# Substitutions in a minibinder against a GyrI-like protein

A helical phenylalanine, cradled by aromatic and aliphatic side chains of the binder, was the most distinctive residue of the modelled site on the GyrI-like domain-containing protein from Oceanidesulfovibrio. All structures and binding outcomes described here were computed, and none was measured.

Target sequence: MNVEIVKVGPKKLACVRHAGPYQESFKAWGSLMARAASKGLQRPEAKYLGFSHDDPNVTPAAELRYDACITVHDGAEGDGDVQISELVGGEYAKYLHKGPYDGLMKVYSNLYTKWLPESGREARHEPPFGKCLNDPNSTPPEDLLTEVYIPLE

Starting minibinder, 68 residues: DRLKEAADVMKEVAREYDLGEETEEALDEVKDRAPEMSDEEKEFTLKMWLLFAMMFGFRRLYDFVRRR

Predicted structure:
Amino acid sequence: MNVEIVKVGPKKLACVRHAGPYQESFKAWGSLMARAASKGLQRPEAKYLGFSHDDPNVTPAAELRYDACITVHDGAEGDGDVQISELVGGEYAKYLHKGPYDGLMKVYSNLYTKWLPESGREARHEPPFGKCLNDPNSTPPEDLLTEVYIPLE
Amino acid sequence: DRLKEAADVMKEVAREYDLGEETEEALDEVKDRAPEMSDEEKEFTLKMWLLFAMMFGFRRLYDFVRRR
Repeated sequence: MNVEIVKVGPKKLACVRHAGPYQESFKAWGSLMARAASKGLQRPEAKYLGFSHDDPNVTPAAELRYDACITVHDGAEGDGDVQISELVGGEYAKYLHKGPYDGLMKVYSNLYTKWLPESGREARHEPPFGKCLNDPNSTPPEDLLTEVYIPLE
Repeated sequence: DRLKEAADVMKEVAREYDLGEETEEALDEVKDRAPEMSDEEKEFTLKMWLLFAMMFGFRRLYDFVRRR
């Protein structure tokens, strides 16, 4: 498991929340993709981040919180379900996942239950997130790349 | 307009998977904005909707946007 420790700067985000099973996070993403286009939030440098706030082993499925987010400039304002938040800066464990997006829950499980205990590091309480990397015009779906970030103390 | 057609396919996805009325309204707003959007903004939008289709396996949207 190739994990890199990186320093991430804070960043302003516009987000749409999904409350419910993480398998239904496509609802937040679909809403974000439509609303970003309607509001003109999509810029060439924008990054797309997905935050999983709750542990499914502890939190009932109907109460799980997922945020589908786009990075925005400092002057951006929320609207309706689109809320402004911030990526917390600091150290993160970064892991490159190749494959379907629905494989991310297993990646999170491996990082928290296997890598993190062996690393001697401790996780911060902020949510882990996935960052989408691909240029979709040049990449088939089976080659989807997602950087997974775990916040470290 | 290719973006308008993609928005209609995206609305079909929104209805089929219950993404909510506000999502459908946003897609109608995209269609209204499309004539005023630059070519670059349209391409970024289509690229991101292609990414969405890749992430979640929405084959019809993927095939439509990928074709150009």

That phenylalanine, F26, lay on the target helix spanning S25 to S38. Binder helix 2 ran along this helix, while binder helix 3 reached from it across target Y48, Y101 and C132 to a proline-rich loop around P136, also met by binder helix 4. Each step was made from, and compared with, the best design so far, termed the parent.

## Step 1: R66K

R66K sharply decreased predicted affinity. The helix 4 arginine had hydrogen-bonded to the backbone of target P136, and the variant could not be placed reliably. The shorter lysine may have failed to reproduce that bond in this parent.

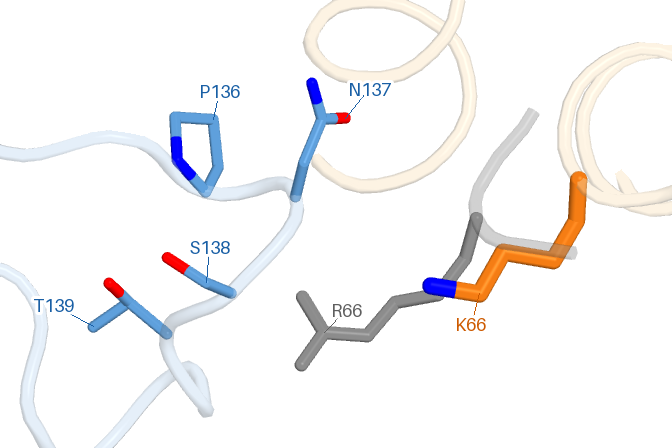
R66K beside target P136, N137 and T139, with the old side chain gray, the new one orange and target residues blue. Dashes in these pictures mark polar contacts in a single prediction; the text goes by what most predictions agree on, which may be fewer bonds.

## Step 2: A26G+E41R+M55I

Predicted affinity fell steeply with A26G+E41R+M55I. In the parent, A26 on helix 2 touched target A34 and R35; on helix 3, E41 grazed target G40 and M55 nestled against target W29, Y101 and C132. No dependable binding mode remained. Branched isoleucine may fit that recess poorly, although its effect was not isolated.

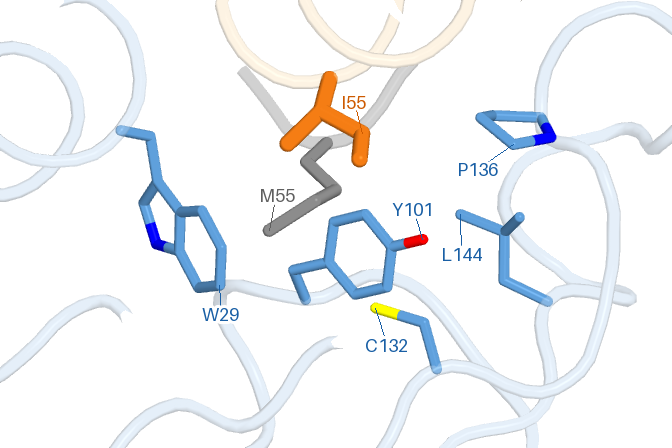
M55I near target W29, Y101 and C132.

## Step 3: E29M+E41A+F56Y

E29M+E41A+F56Y caused a large decrease in predicted affinity. Both binder glutamates had been peripheral, whereas F56 on helix 3 lay among target S25, F26, W29 and Y101. The variant's placement was uncertain, and burying a tyrosine hydroxyl in that aromatic cluster was one possible cost.

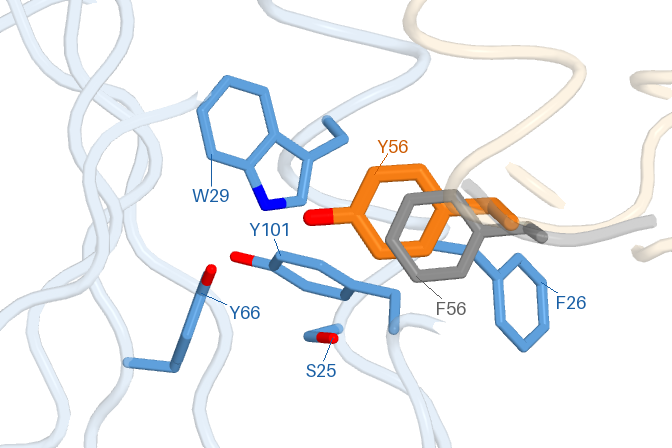
F56Y, superimposed on the parent's pose, with target F26, W29 and Y101.

## Step 4: F52L

With F52L alone, predicted affinity dropped far below the parent's. The helix 3 phenyl ring had covered target F26, W29, G30 and M33. Leucine gave no convincing complex, perhaps because it filled less of this surface with its neighbours unchanged.

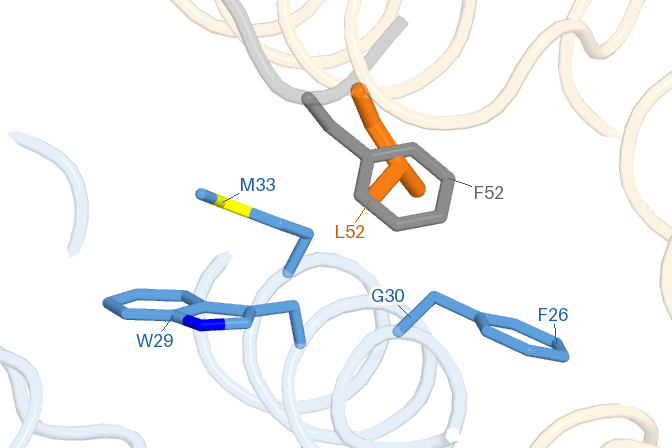
F52L facing target F26, W29, G30 and M33.

## Step 5: A26V+R33K+K47L

A26V+R33K+K47L greatly lowered predicted affinity. Binder A26 had sat against target A34 and R35, binder R33 had hydrogen-bonded to the target A37 backbone, and binder K47 had rested on target P136. Crowding by valine or loss of the arginine bond were plausible causes, but the complex was too uncertain to distinguish them.

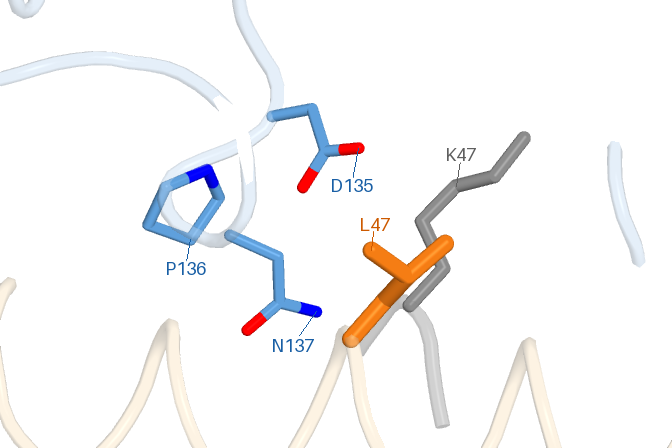
K47L beside target D135, P136 and N137.

## Step 6: L27V+E41R+M54I

Predicted affinity decreased markedly after L27V+E41R+M54I. Binder E41 had been marginal, but L27 on helix 2 met target A34, and M54 on helix 3 lay along target P136, T139 and P141. The variant lacked a well-defined pose; shorter, branched side chains may have reached these surfaces less well.

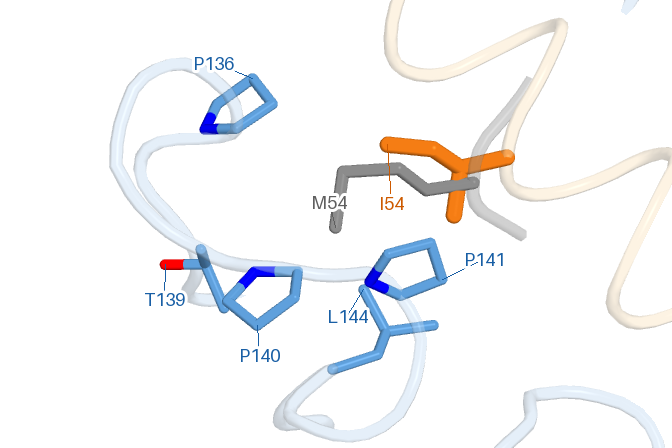
M54I, overlaid on the parent's pose, with target P136, T139 and P141.

## Step 7: L19M

Predicted affinity rose with L19M, and the variant became the parent. From the loop between binder helices 1 and 2, leucine had contacted target F26, K27 and G30, while methionine kept only F26 and K27. Its flexibility may have eased the fit, but the contacts alone did not explain the gain.

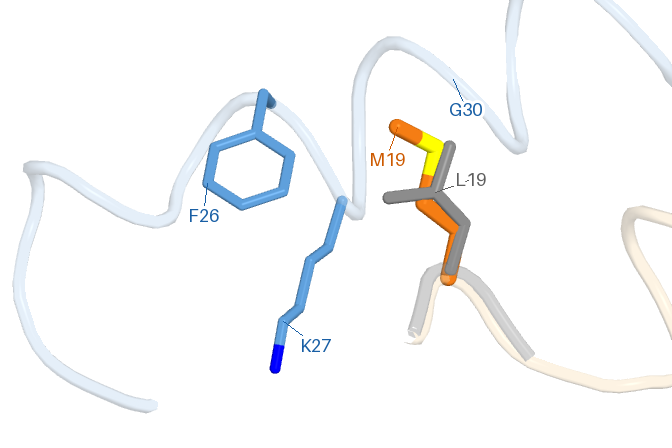
L19M next to target F26, K27 and G30.

## Step 8: W49V

W49V brought a steep fall in predicted affinity. The helix 3 tryptophan had covered target M33 and A37 and hydrogen-bonded to the M33 backbone. Valine offers neither the broad ring nor its NH donor, which probably explains why no reliable complex emerged.

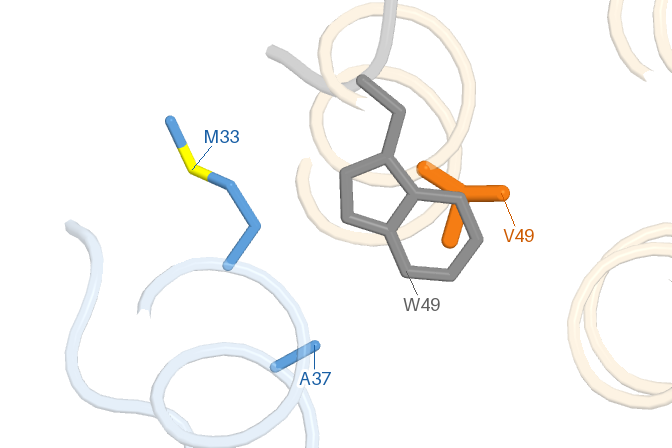
W49V opposite target M33 and A37.

## Step 9: T23E

On introducing T23E, predicted affinity decreased greatly. The helix 2 threonine had touched target S31, and glutamate kept that contact and added a hydrogen bond to it. The contacts therefore did not account for the loss, although confining a charged group could cost more than such a bond returns.

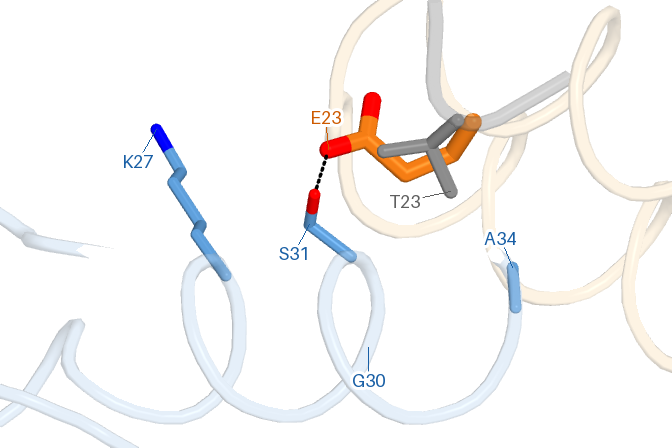
T23E near target K27, G30, S31 and A34.

## Step 10: A26G+F52L+R66K

A26G+F52L+R66K left predicted affinity much lower. It shortened the binder side chains facing target A34 and R35, the target patch from F26 to M33, and the target backbone at P136 and N137, respectively. The variant could not be positioned with confidence, echoing the separate results for F52L and R66K.

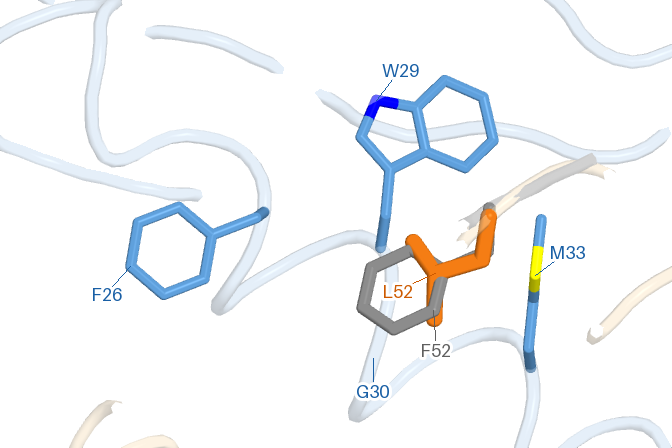
F52L alongside target F26, W29, G30 and M33.

## Step 11: M48E

Predicted affinity fell heavily with M48E. The helix 3 methionine had leaned against target Y48, and the variant had no trustworthy pose. A carboxylate was probably costly to desolvate in this largely nonpolar region.

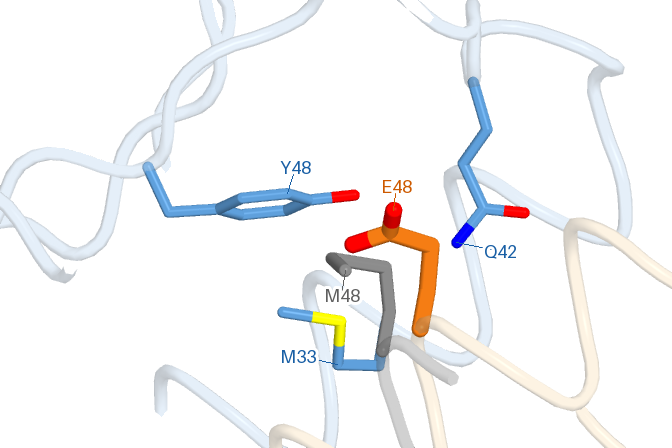
M48E among target M33, Q42 and Y48.

## Step 12: Y17I+F58Q+R66Q

A large decrease in predicted affinity followed Y17I+F58Q+R66Q. Binder Y17 on helix 1 and F58 in a loop had both contacted target F26, while binder R66 bonded to the target backbone at P136 and N137. Losing the rings, the arginine or both could explain the poorly defined complex.

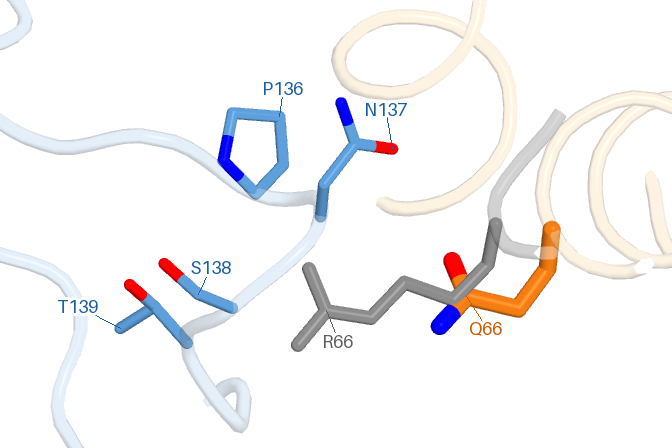
R66Q beside target P136, N137 and T139.

## Step 13: A26L+F58Q+R66D

With A26L+F58Q+R66D, predicted affinity again fell sharply. The substitutions added bulk opposite target A34 and R35, removed a ring from target F26, and replaced a hydrogen-bond donor to the target loop with a short acid. Any might have contributed, as no credible placement was found.

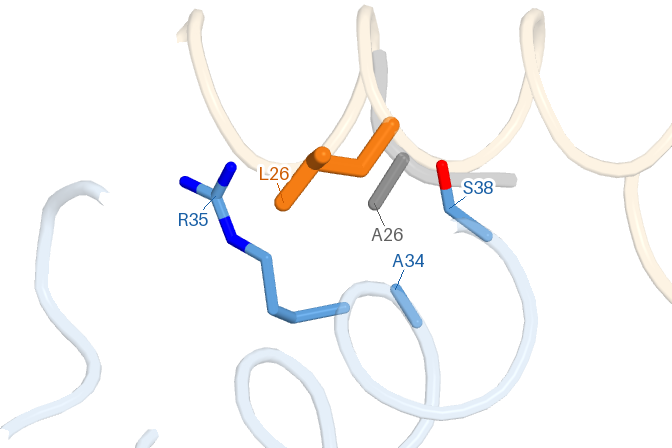
A26L facing target A34, R35 and S38.

## Step 14: Y17F+M55H+F58D

Y17F+M55H+F58D decreased predicted affinity severely. Binder position 17 remained aromatic, but F58, its partner at target F26, became charged, and M55, which had met target W29, Y101 and C132, became more polar. The binding mode was unresolved, with lost hydrophobic contact a likely cause.

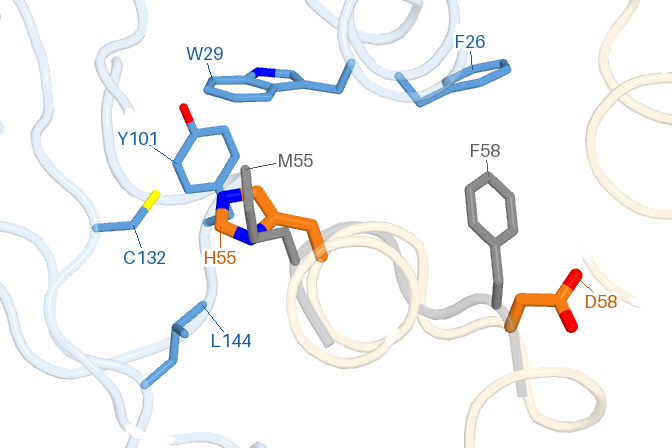
M55H and F58D, mapped onto the parent's pose, with target F26, W29, Y101 and C132.

## Step 15: T23S+L50M+F56L

Predicted affinity fell a long way with T23S+L50M+F56L. Binder T23 had met target S31, L50 had met target P136, and F56 had joined target F26, W29 and Y101. The variant docked unconvincingly, possibly for want of the phenyl ring, though the other substitutions could not be excluded.

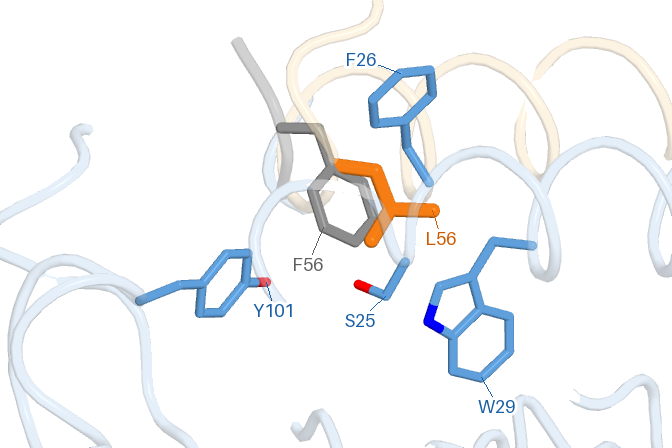
F56L among target S25, F26, W29 and Y101.

## Step 16: A26G+F44V+F52L

A26G+F44V+F52L increased predicted affinity, and all three substitutions were carried forward. Binder G26 only brushed target A34 and S38, where alanine had rested against A34 and R35. V44 on helix 3 kept the phenylalanine's contacts with target R43 and P44 and added Q42. Binder L52 retained target W29, G30 and M33 but no longer reached F26.

Elsewhere, binder E29 gained a hydrogen bond to target S38, E40 met target P44, and L51 met target Y48, while binder M19 drew away from target F26 and K27. This suggested that the binder had settled differently against the site. Step 10 had combined A26G+F52L with R66K instead of F44V in the same parent, so the contrast could reflect gaining V44, keeping R66, or both.

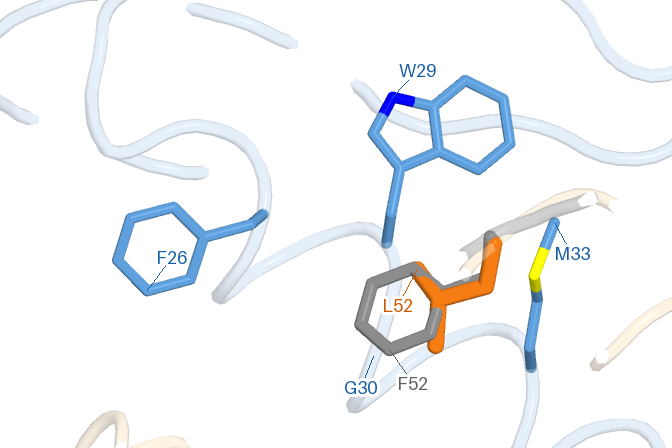
F52L with target F26, W29, G30 and M33.

## Step 17: V65L

Predicted affinity was essentially unchanged by V65L, and the parent was retained. Neither side chain at this helix 4 position made persistent contact with the target, consistent with a neutral exchange.

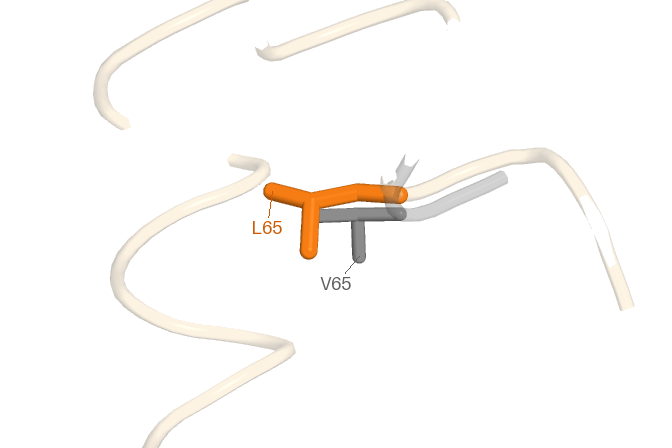
V65L, with no target residue near enough to be drawn.

## Step 18: R2F+R60E+R66K

Predicted affinity rose with R2F+R60E+R66K, which became the parent. Binder positions 2 (helix 1) and 60 (helix 4) had no lasting target contact before or after. Binder R66 had bonded to the target P136 backbone, whereas K66 bonded to that of N137, and binder E43 and R68 also gained hydrogen bonds to target N137. This rearranged network may explain why lysine was accommodated here, unlike in steps 1 and 10, but no single substitution could be credited.

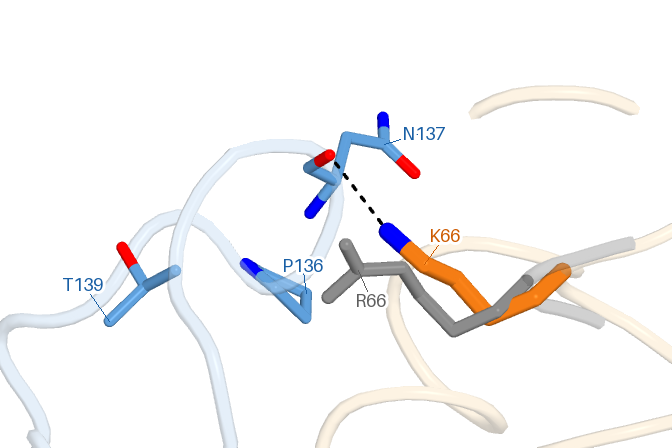
R66K near target P136, N137 and T139.

## Step 19: M19E+L52E+K66A

M19E+L52E+K66A produced a large fall in predicted affinity. In this parent, M19 touched target F26 and G30, L52 covered target W29, G30 and M33, and K66 bonded to the target N137 backbone. Placing charges against nonpolar surfaces while deleting that donor plausibly explained the absence of a secure pose.

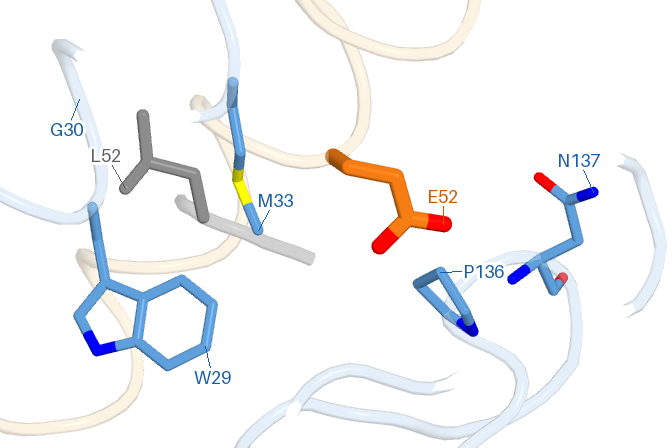
L52E, superimposed on the parent's pose, with target W29, G30 and M33.

## The final design: R2F+L19M+A26G+F44V+F52L+R60E+R66K

The best design came from step 18 and included the substitutions of steps 7 and 16. Its interface was modelled with confidence, and its predicted affinity was far above that of the starting design.

Final sequence: DFLKEAADVMKEVAREYDMGEETEEGLDEVKDRAPEMSDEEKEVTLKMWLLLAMMFGFRELYDFVKRR

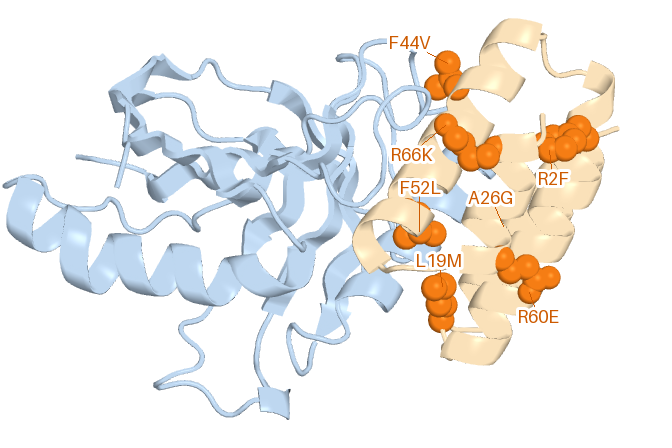
The whole final complex, with the target pale blue, the binder pale orange and side chains that differ from the start as orange spheres.

## What the target wants from a binder

The predictions favored a hydrophobic face on binder helix 3. M48 and W49 covered target M33 and A37, with the tryptophan also bonding to the backbone; L52, M55 and F56 surrounded target W29; and L50 and M54 met target P136. Binder Y17, M19, F56 and F58 enclosed target F26. Single substitutions supported tryptophan over valine at binder position 49, methionine over glutamate at 48, and methionine over leucine at 19. Support for methionines at 54 and 55 and rings at 17, 56 and 58 came only from combined changes.

Around this core, the favored design offered hydrogen bonds from E29, R33 and T45 to target S38, A37 and Q42, respectively, and from E43, K66 and R68 to target N137. Every retained design had a long, basic side chain at position 66.

The predictions argued against glutamate at binder positions 23 and 48 and, less directly, against acids at 19, 52 and 58 or added bulk at 26. Smaller side chains depended on context: F52L and R66K each sharply lowered predicted affinity alone, yet both belonged to the best design. The predictions thus favored such trimming only in combinations that preserved the nonpolar core and gained contacts around its rim.